Client: What surface does the binder cover on this target, a bacterial prophage antirepressor?

Consultant: It lays two helices across a mix of target helices and strands. All structures and binding outcomes here are computed predictions, not measurements.

Client: The target sequence is: MITKELTKISIFHGAQIRRIFFGNEWWFSVVDVISFLTDSKKPRDYWHRMKIREKSTSEVQLSTICRQFKLPASDGKNRETDCANTQGLFRIIQAILSPKAEPFKIWLAKVGKERIDEIENPELAIDRAKSLYEKKGYPKEKPIQFYLLKSLLS

The starting binder, our running best, is: KKKKKKKKRKKQKKVMKKLQILFDALEYLKEEFKKNKDDDDDEDDEAYEFLQRLYFLFQYLYDSNAEALELQ

Here is the predicted structure of the unmutated complex.
Amino acid sequence: MITKELTKISIFHGAQIRRIFFGNEWWFSVVDVISFLTDSKKPRDYWHRMKIREKSTSEVQLSTICRQFKLPASDGKNRETDCANTQGLFRIIQAILSPKAEPFKIWLAKVGKERIDEIENPELAIDRAKSLYEKKGYPKEKPIQFYLLKSLLS
Amino acid sequence: KKKKKKKKRKKQKKVMKKLQILFDALEYLKEEFKKNKDDDDDEDDEAYEFLQRLYFLFQYLYDSNAEALELQ
């Protein structure tokens, strides 16, 4: 479901970010995101260097969070393109080397990692809420807040 | 049939959580924009531009996930 309307929205923001719907979620072209965020003239080279750097510093292969899809390139041919879902893009944004983005990268690393993990495992959100509740000194009898958090699992 | 309904609810919760995180990120970026608007300093124009691009990217991600929720 890639239409002119969806492409038009991307162009309105100053760049085209190609996407494809697979597995009940959207997957976005990584080089398009990098090009949009960094204004790099060579976003494929930027992406390649990111993958090398992240493997050497964190032993995390950024390619494992990506899935390749054939997407239309500027010449009209479909080419294999590294794509990431929303969760994968958060990790890629954290890996972008830009001093200008440090305040947001710190916020994302501090808060977003825990919240991103909760997307795949909502039980972690309940455990965090229980820990916060006990840390603040509330009685062991669980109030309405505990019941509301359990409803998130049903 | 119970297992299928539970899986659908779990998928919807995952999308809703993505929307919550993106909303929180958008609100954080709005606060950063308010700070820069009150500051008439041009020294951080590149930092402001990067945050602005990030804001637009997160809007795009938010709209995409909202669309995905309606498709389920």

Is binding preserved in the variant with Lys8 to Met and Tyr60 to Phe?

Consultant: Preserved and improved, the predictions say. Lys8, in the first helix, has no stable partner, whereas Met packs against target Glu25. In the second helix, Phe60 gives up tyrosine's hydrogen bond to the target's Ile17 backbone but still touches Ile17 and Phe28, suggesting the ring is enough. The binder also shifts, so neither mutation gets sole credit. Both carry forward.

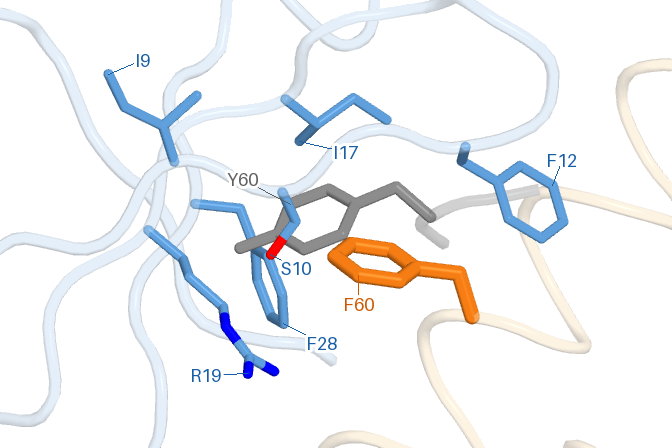
Tyr60 to Phe near target Ile17 and Phe28, with the old side chain gray, the new one orange and target residues blue. The close-ups each come from a single predicted structure, whose polar contacts are dashed; the text follows the consensus of the predictions, so the two can differ.

Client: Does binding get worse or better with Gln12 to Ile, Ile21 to Val and Ala47 to Ile?

Consultant: Better, most likely. Ile47, in the second helix, keeps alanine's contact with target Lys142 and also reaches Phe146, plausibly filling nonpolar space. Val21 gains a contact with target Glu123, while Ile12 loses a hydrogen bond to the target's Asn24 backbone. Their separate effects are unknown, and all three join the running best.

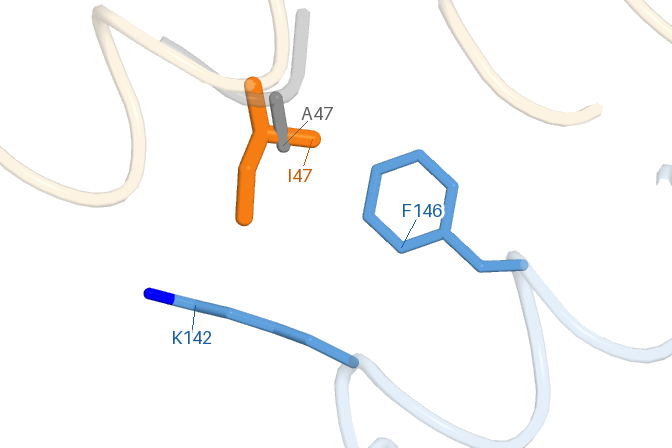
Ala47 to Ile beside target Lys142 and Phe146.

Client: Would a variant with Ala25 to Gly and Leu51 to Asn outcompete the running best?

Consultant: No, it is predicted to lose badly. The binder shifts, and Gly25 lacks alanine's contact with target Ile126. Leu51 only grazes target Phe146 and Leu149, and Asn grazes Lys100 and Pro103 instead. Both replacements are less hydrophobic and less suited to helices, so either could be responsible.

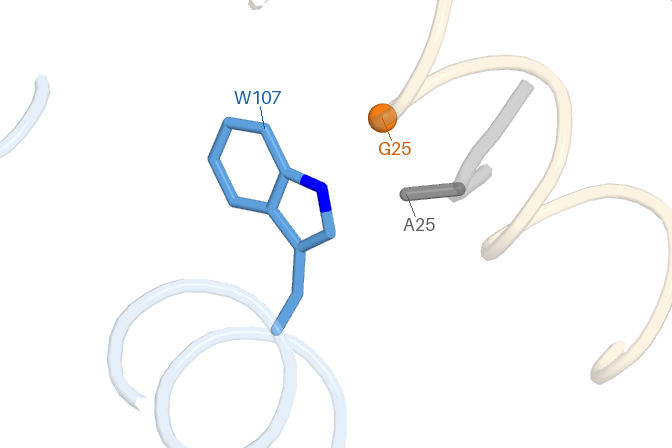
Ala25 to Gly near target Trp107, with the old binder overlaid on the new pose.

Client: True or false: Leu26 to Pro with Leu29 to Ile would cost some binding.

Consultant: True, a large loss is predicted. Both leucines rest on target Leu149, and Leu29 also on Gln145. Those contacts disappear as the binder moves. Proline lacks the backbone hydrogen a helix needs, so I suspect it distorts the first helix.

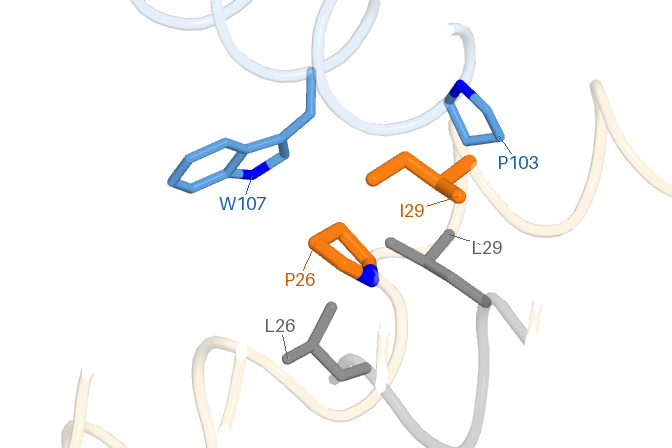
Leu29 to Ile and Leu26 to Pro near target Pro103 and Trp107, with the old binder overlaid on the new pose.

Client: If Lys18 to Arg and Leu26 to Ile were the only differences from the running best, would binding remain the same?

Consultant: Yes, about the same in the predictions. Arg, also long and positive, keeps lysine's packing on target Phe90 and Leu153 and its hydrogen bonds to the backbone of Leu152 through Ser154. Ile26 only brushes target Leu149, so a snug fit there seems optional. Neither is kept.

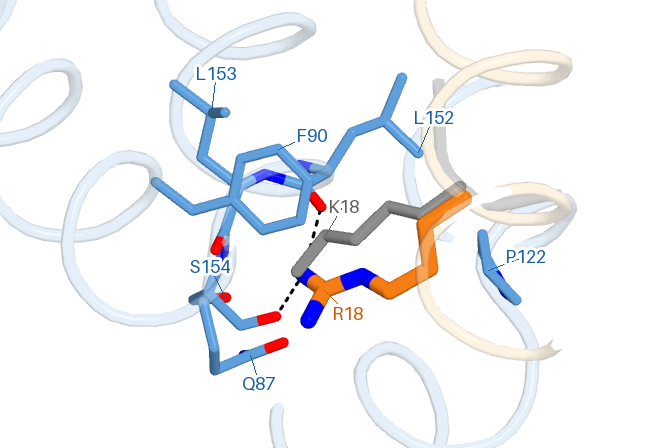
Lys18 to Arg among target Phe90, Leu152, Leu153 and Ser154.

Client: Is binding preserved with Lys1 to Ser and Val15 to Asp?

Consultant: Yes, predicted binding is essentially preserved. Neither residue at the binder's tip has a lasting contact. Val15 touches target Thr86 and Phe90, and Asp trades Phe90 for a hydrogen bond to Gln87, perhaps an even exchange. The running best stands.

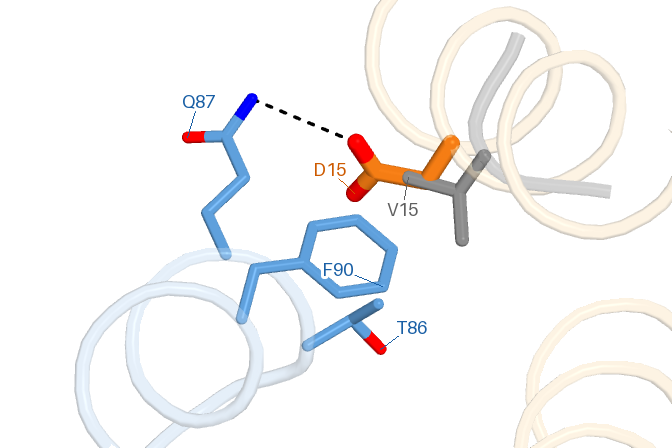
Val15 to Asp near target Thr86, Gln87 and Phe90.

Client: Does binding get worse or better with Val15 to Glu, Leu26 to Pro and Asp44 to Ile?

Consultant: Much worse, most likely. The binder shifts, Glu15 loses valine's contacts, Pro26 leaves target Leu149, and Ile44 cannot form aspartate's salt bridge to target Lys142. Proline again accompanies a large drop, which strengthens my suspicion without isolating it.

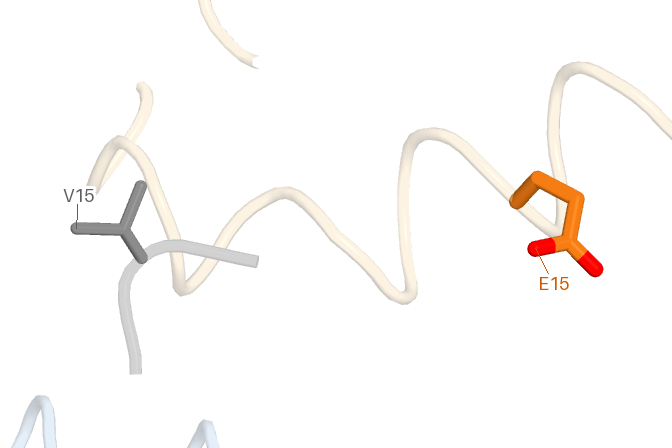
Val15 to Glu, with the old binder overlaid on the new pose and no target residue close enough to draw.

Client: Would Val15 to Glu, Lys18 to Thr and Asp24 to Glu outcompete the running best?

Consultant: Plausibly not; they look evenly matched in the predictions. In a shifted pose, Glu15 touches target Thr86 and Gln87. The shorter Thr18 loses lysine's hydrogen bonds but packs against target Phe90 and Val111, so those bonds appear dispensable. Position 24 stays without a firm partner.

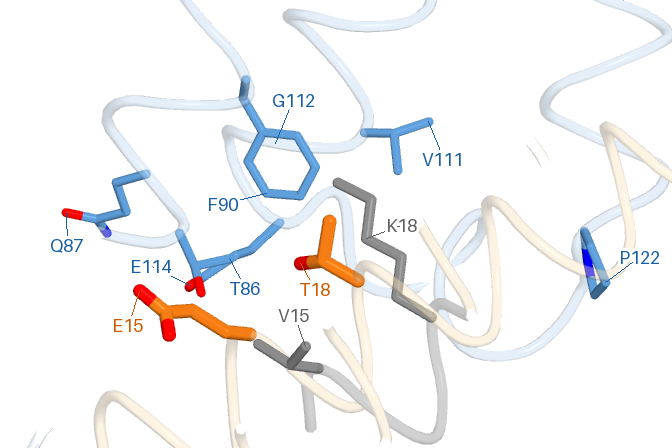
Lys18 to Thr and Val15 to Glu near target Thr86, Gln87, Phe90 and Val111.

Client: True or false: Val15 to Glu, Ala25 to Gly and Gln72 to Ile would cost binding.

Consultant: False; predicted binding is retained. The binder shifts, leaving Glu15 and Gly25 with only glancing contacts. At its end, Ile72 swaps a hydrogen bond to the target's Asn24 backbone for packing on Phe21. With glycine tolerated here, Leu51 to Asn becomes the likelier cause of that earlier loss.

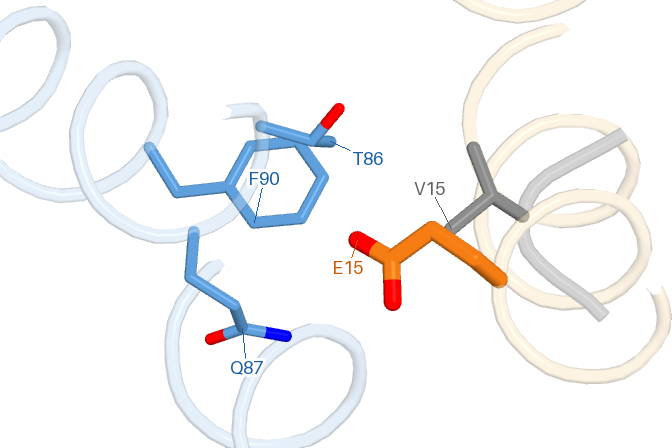
Val15 to Glu near target Thr86, Gln87 and Phe90.

Client: With only Gln20 to Glu, Ala25 to Gly and Gln72 to Ile, would binding remain the same?

Consultant: Yes, it is expected to stay roughly level, though the pose changes. Position 20 has no stable contact either way, and Gly25 again leaves target Ile126. Ile72 rests on target Phe21 and Asn24, where nonpolar contact may offset the lost hydrogen bond.

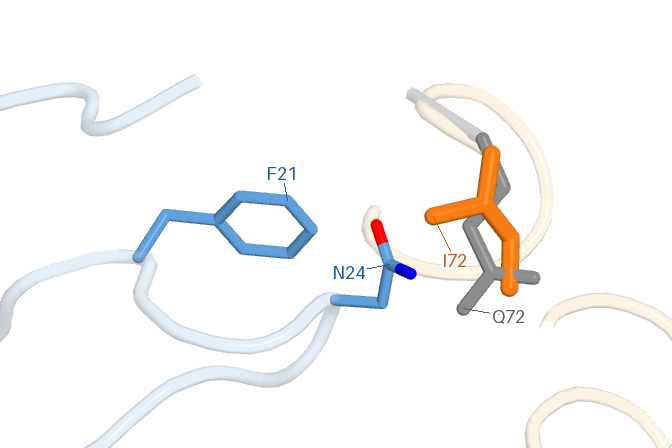
Gln72 to Ile beside target Phe21 and Asn24, with the old binder overlaid on the new pose.

Client: Is binding preserved with Val15 to Glu, Lys18 to Thr and Gln72 to Ile?

Consultant: Yes, essentially preserved in the predictions. Glu15 sits near the like charge of target Glu25, Thr18 only skims target Val111, and Ile72 touches target Asn24 without a hydrogen bond. As the binder shifts, its Phe33 and Asn36 reach target Phe146, which may compensate.

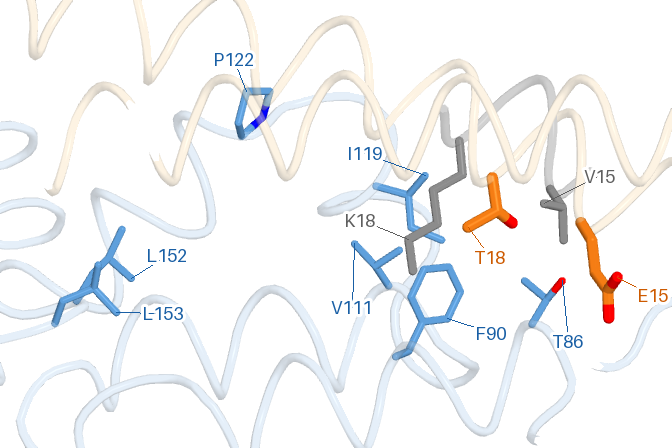
Lys18 to Thr and Val15 to Glu near target Thr86, Phe90 and Val111.

Client: Does binding get worse or better with Leu29 to Phe, Asp41 to Leu and Phe56 to Gln?

Consultant: Most likely neither. The larger Phe29 keeps target Leu149 and trades Gln145 for Trp107 and Phe146. Gln56 leaves target Phe12 and His13 for Phe36, and loop position 41 makes only slight contact either way. An aromatic gain at one site could be masking a loss at the other.

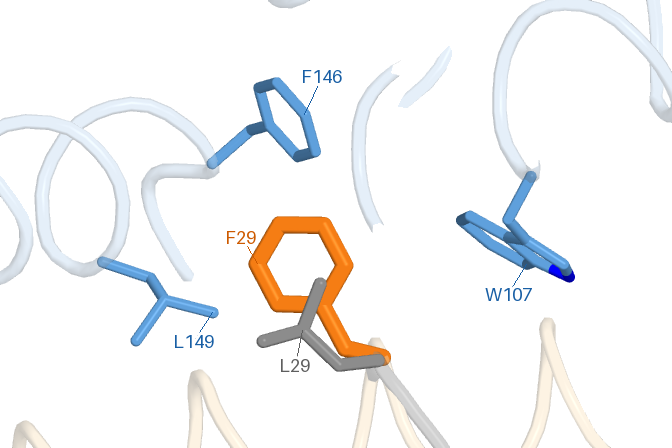
Leu29 to Phe among target Trp107, Phe146 and Leu149, with the old binder overlaid on the new pose.

Client: Would Val15 to Asn with Leu71 to Lys outcompete the running best?

Consultant: Plausibly not; the predictions put them about level. Asn15 keeps target Thr86 but loses Phe90. Near the binder's end, Lys71 gives up target Trp26, stays on Phe21 and forms a salt bridge with Glu5. Its long carbon chain probably stands in for some of leucine's packing.

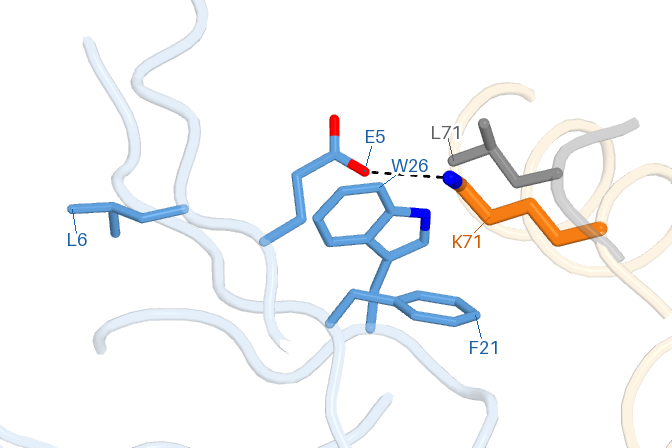
Leu71 to Lys near target Glu5, Phe21 and Trp26.

Client: True or false: Asp44 to Ile with Leu71 to Lys would cost binding.

Consultant: False; binding is predicted to hold. Ile44 loses the salt bridge to target Lys142, and Lys71 keeps only target Phe21, so neither original side chain seems essential. With Ile44 and Glu15 each tolerated elsewhere, proline best explains the loss when they came together.

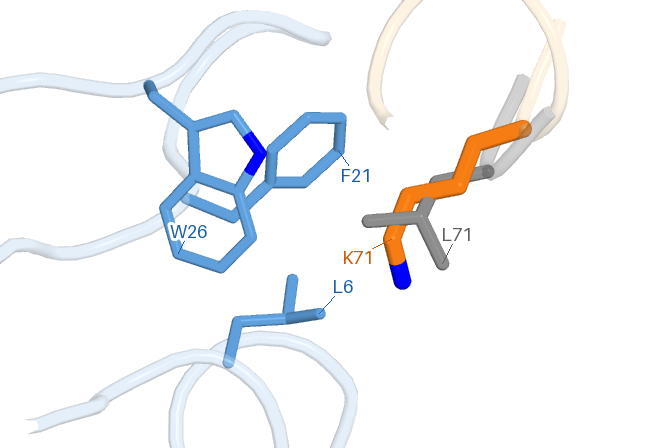
Leu71 to Lys near target Phe21 and Trp26, with the old binder overlaid on the new pose.

Client: If Lys18 to His, Arg53 to Gln and Asn65 to Asp were the only differences, would binding remain the same?

Consultant: No, it is predicted to fall sharply. Arg53 forms a salt bridge with target Asp39 and a hydrogen bond to the Phe36 backbone; the shorter, neutral Gln keeps neither. Asp65 loses asparagine's hydrogen bond to target Thr86, and His18 has no lasting contact in the shifted pose. Since position 18 accepts other changes, I lean toward the second-helix mutations as the cause.

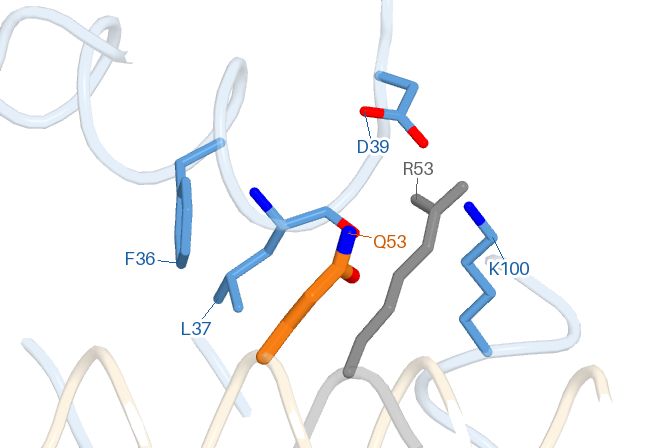
Arg53 to Gln near target Phe36, Leu37 and Asp39, with the old binder overlaid on the new pose.

Client: Is binding preserved with Phe56 to Trp, Leu57 to Lys and Phe60 to Tyr?

Consultant: No, predicted binding is greatly reduced, with no reliable pose to show new contacts. In the running best, Leu57 nestles among target Val33, Phe36, Leu37 and Ile93, where burying a charge should be costly. That seems a likelier cause than the aromatic swaps beside target Phe12 and Phe28.

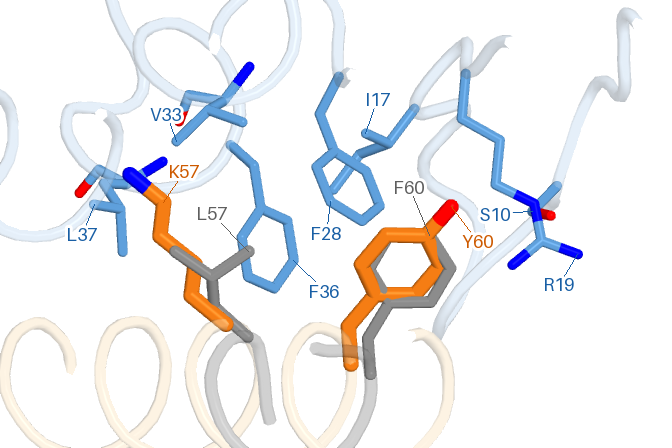
Leu57 to Lys and Phe60 to Tyr, overlaid on the earlier pose near target Phe28, Val33, Phe36 and Leu37.

Client: Does binding get worse or better with Leu57 to Glu and Phe58 to Arg?

Consultant: Far worse, most likely, and the binder's placement is uncertain. Phe58 normally lies against target Ile93 and Leu153, next to the Leu57 site. Both replacements would bring charge to a hydrophobic surface, probably shedding water with little in return.

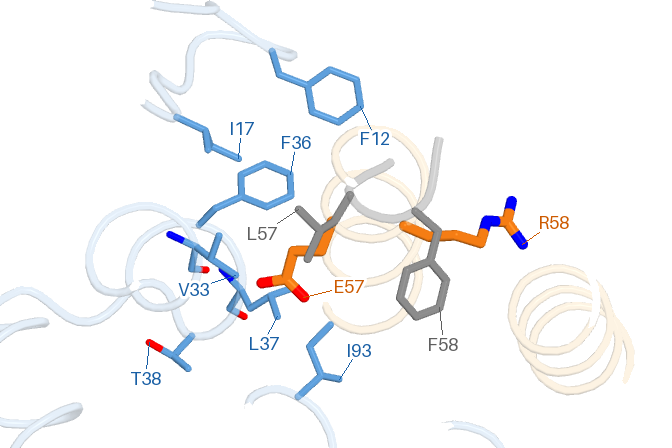
Leu57 to Glu and Phe58 to Arg, overlaid on the earlier pose near target Val33, Phe36, Leu37 and Ile93.

Client: Would Leu54 to Tyr with Leu57 to Ser outcompete the running best?

Consultant: No, plausibly it would lose heavily, and no dependable pose is predicted. Both leucines pack against target Leu37 and Ile93. Tyr may crowd that patch, while small, polar Ser would leave it underfilled. Every replacement of Leu57 accompanies a large loss, though none comes alone.

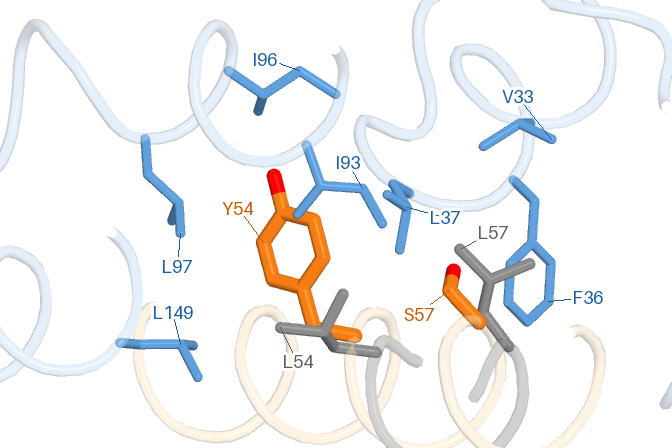
Leu54 to Tyr and Leu57 to Ser, overlaid on the earlier pose near target Phe36, Leu37 and Ile93.

Client: Which design is best overall?

Consultant: The one carrying Met8, Ile12, Val21, Ile47 and Phe60. It is predicted to bind far better than the start, with a confidently modelled interface.

Its sequence is: KKKKKKKMRKKIKKVMKKLQVLFDALEYLKEEFKKNKDDDDDEDDEIYEFLQRLYFLFQFLYDSNAEALELQ

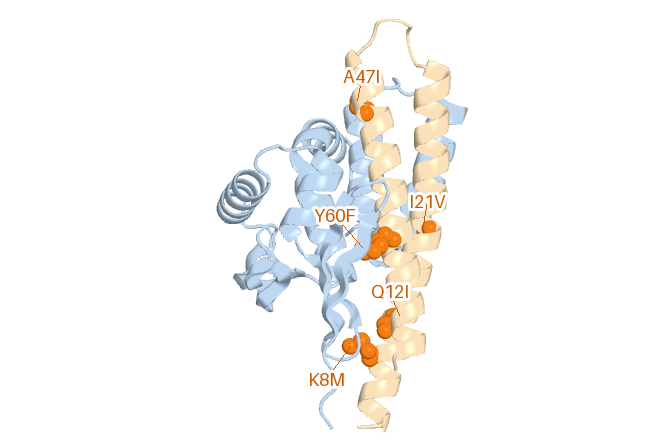
The final complex, with the target pale blue, the binder pale orange and side chains differing from the start as orange spheres.

Client: So what does this target want from a binder?

Consultant: The predictions favor a hydrophobic second-helix face, with binder Phe50, Leu54, Leu57 and Phe58 covering the patch around target Leu37 and Ile93. Flanking it, they favor Ile47 against target Phe146 and Phe60 against target Phe28, along with Arg53 paired to target Asp39 and Asn65 bonded to target Thr86. Most of this evidence comes from grouped mutations.

The first helix adds nonpolar contacts, including Leu22 on target Phe90 and Leu26 and Leu29 on target Leu149. Binder positions 15, 18, 44, 71 and 72 accept varied side chains without clear gain. The predictions argue against proline at 26, probably asparagine at 51, and above all charged or small polar residues in the hydrophobic core around binder position 57.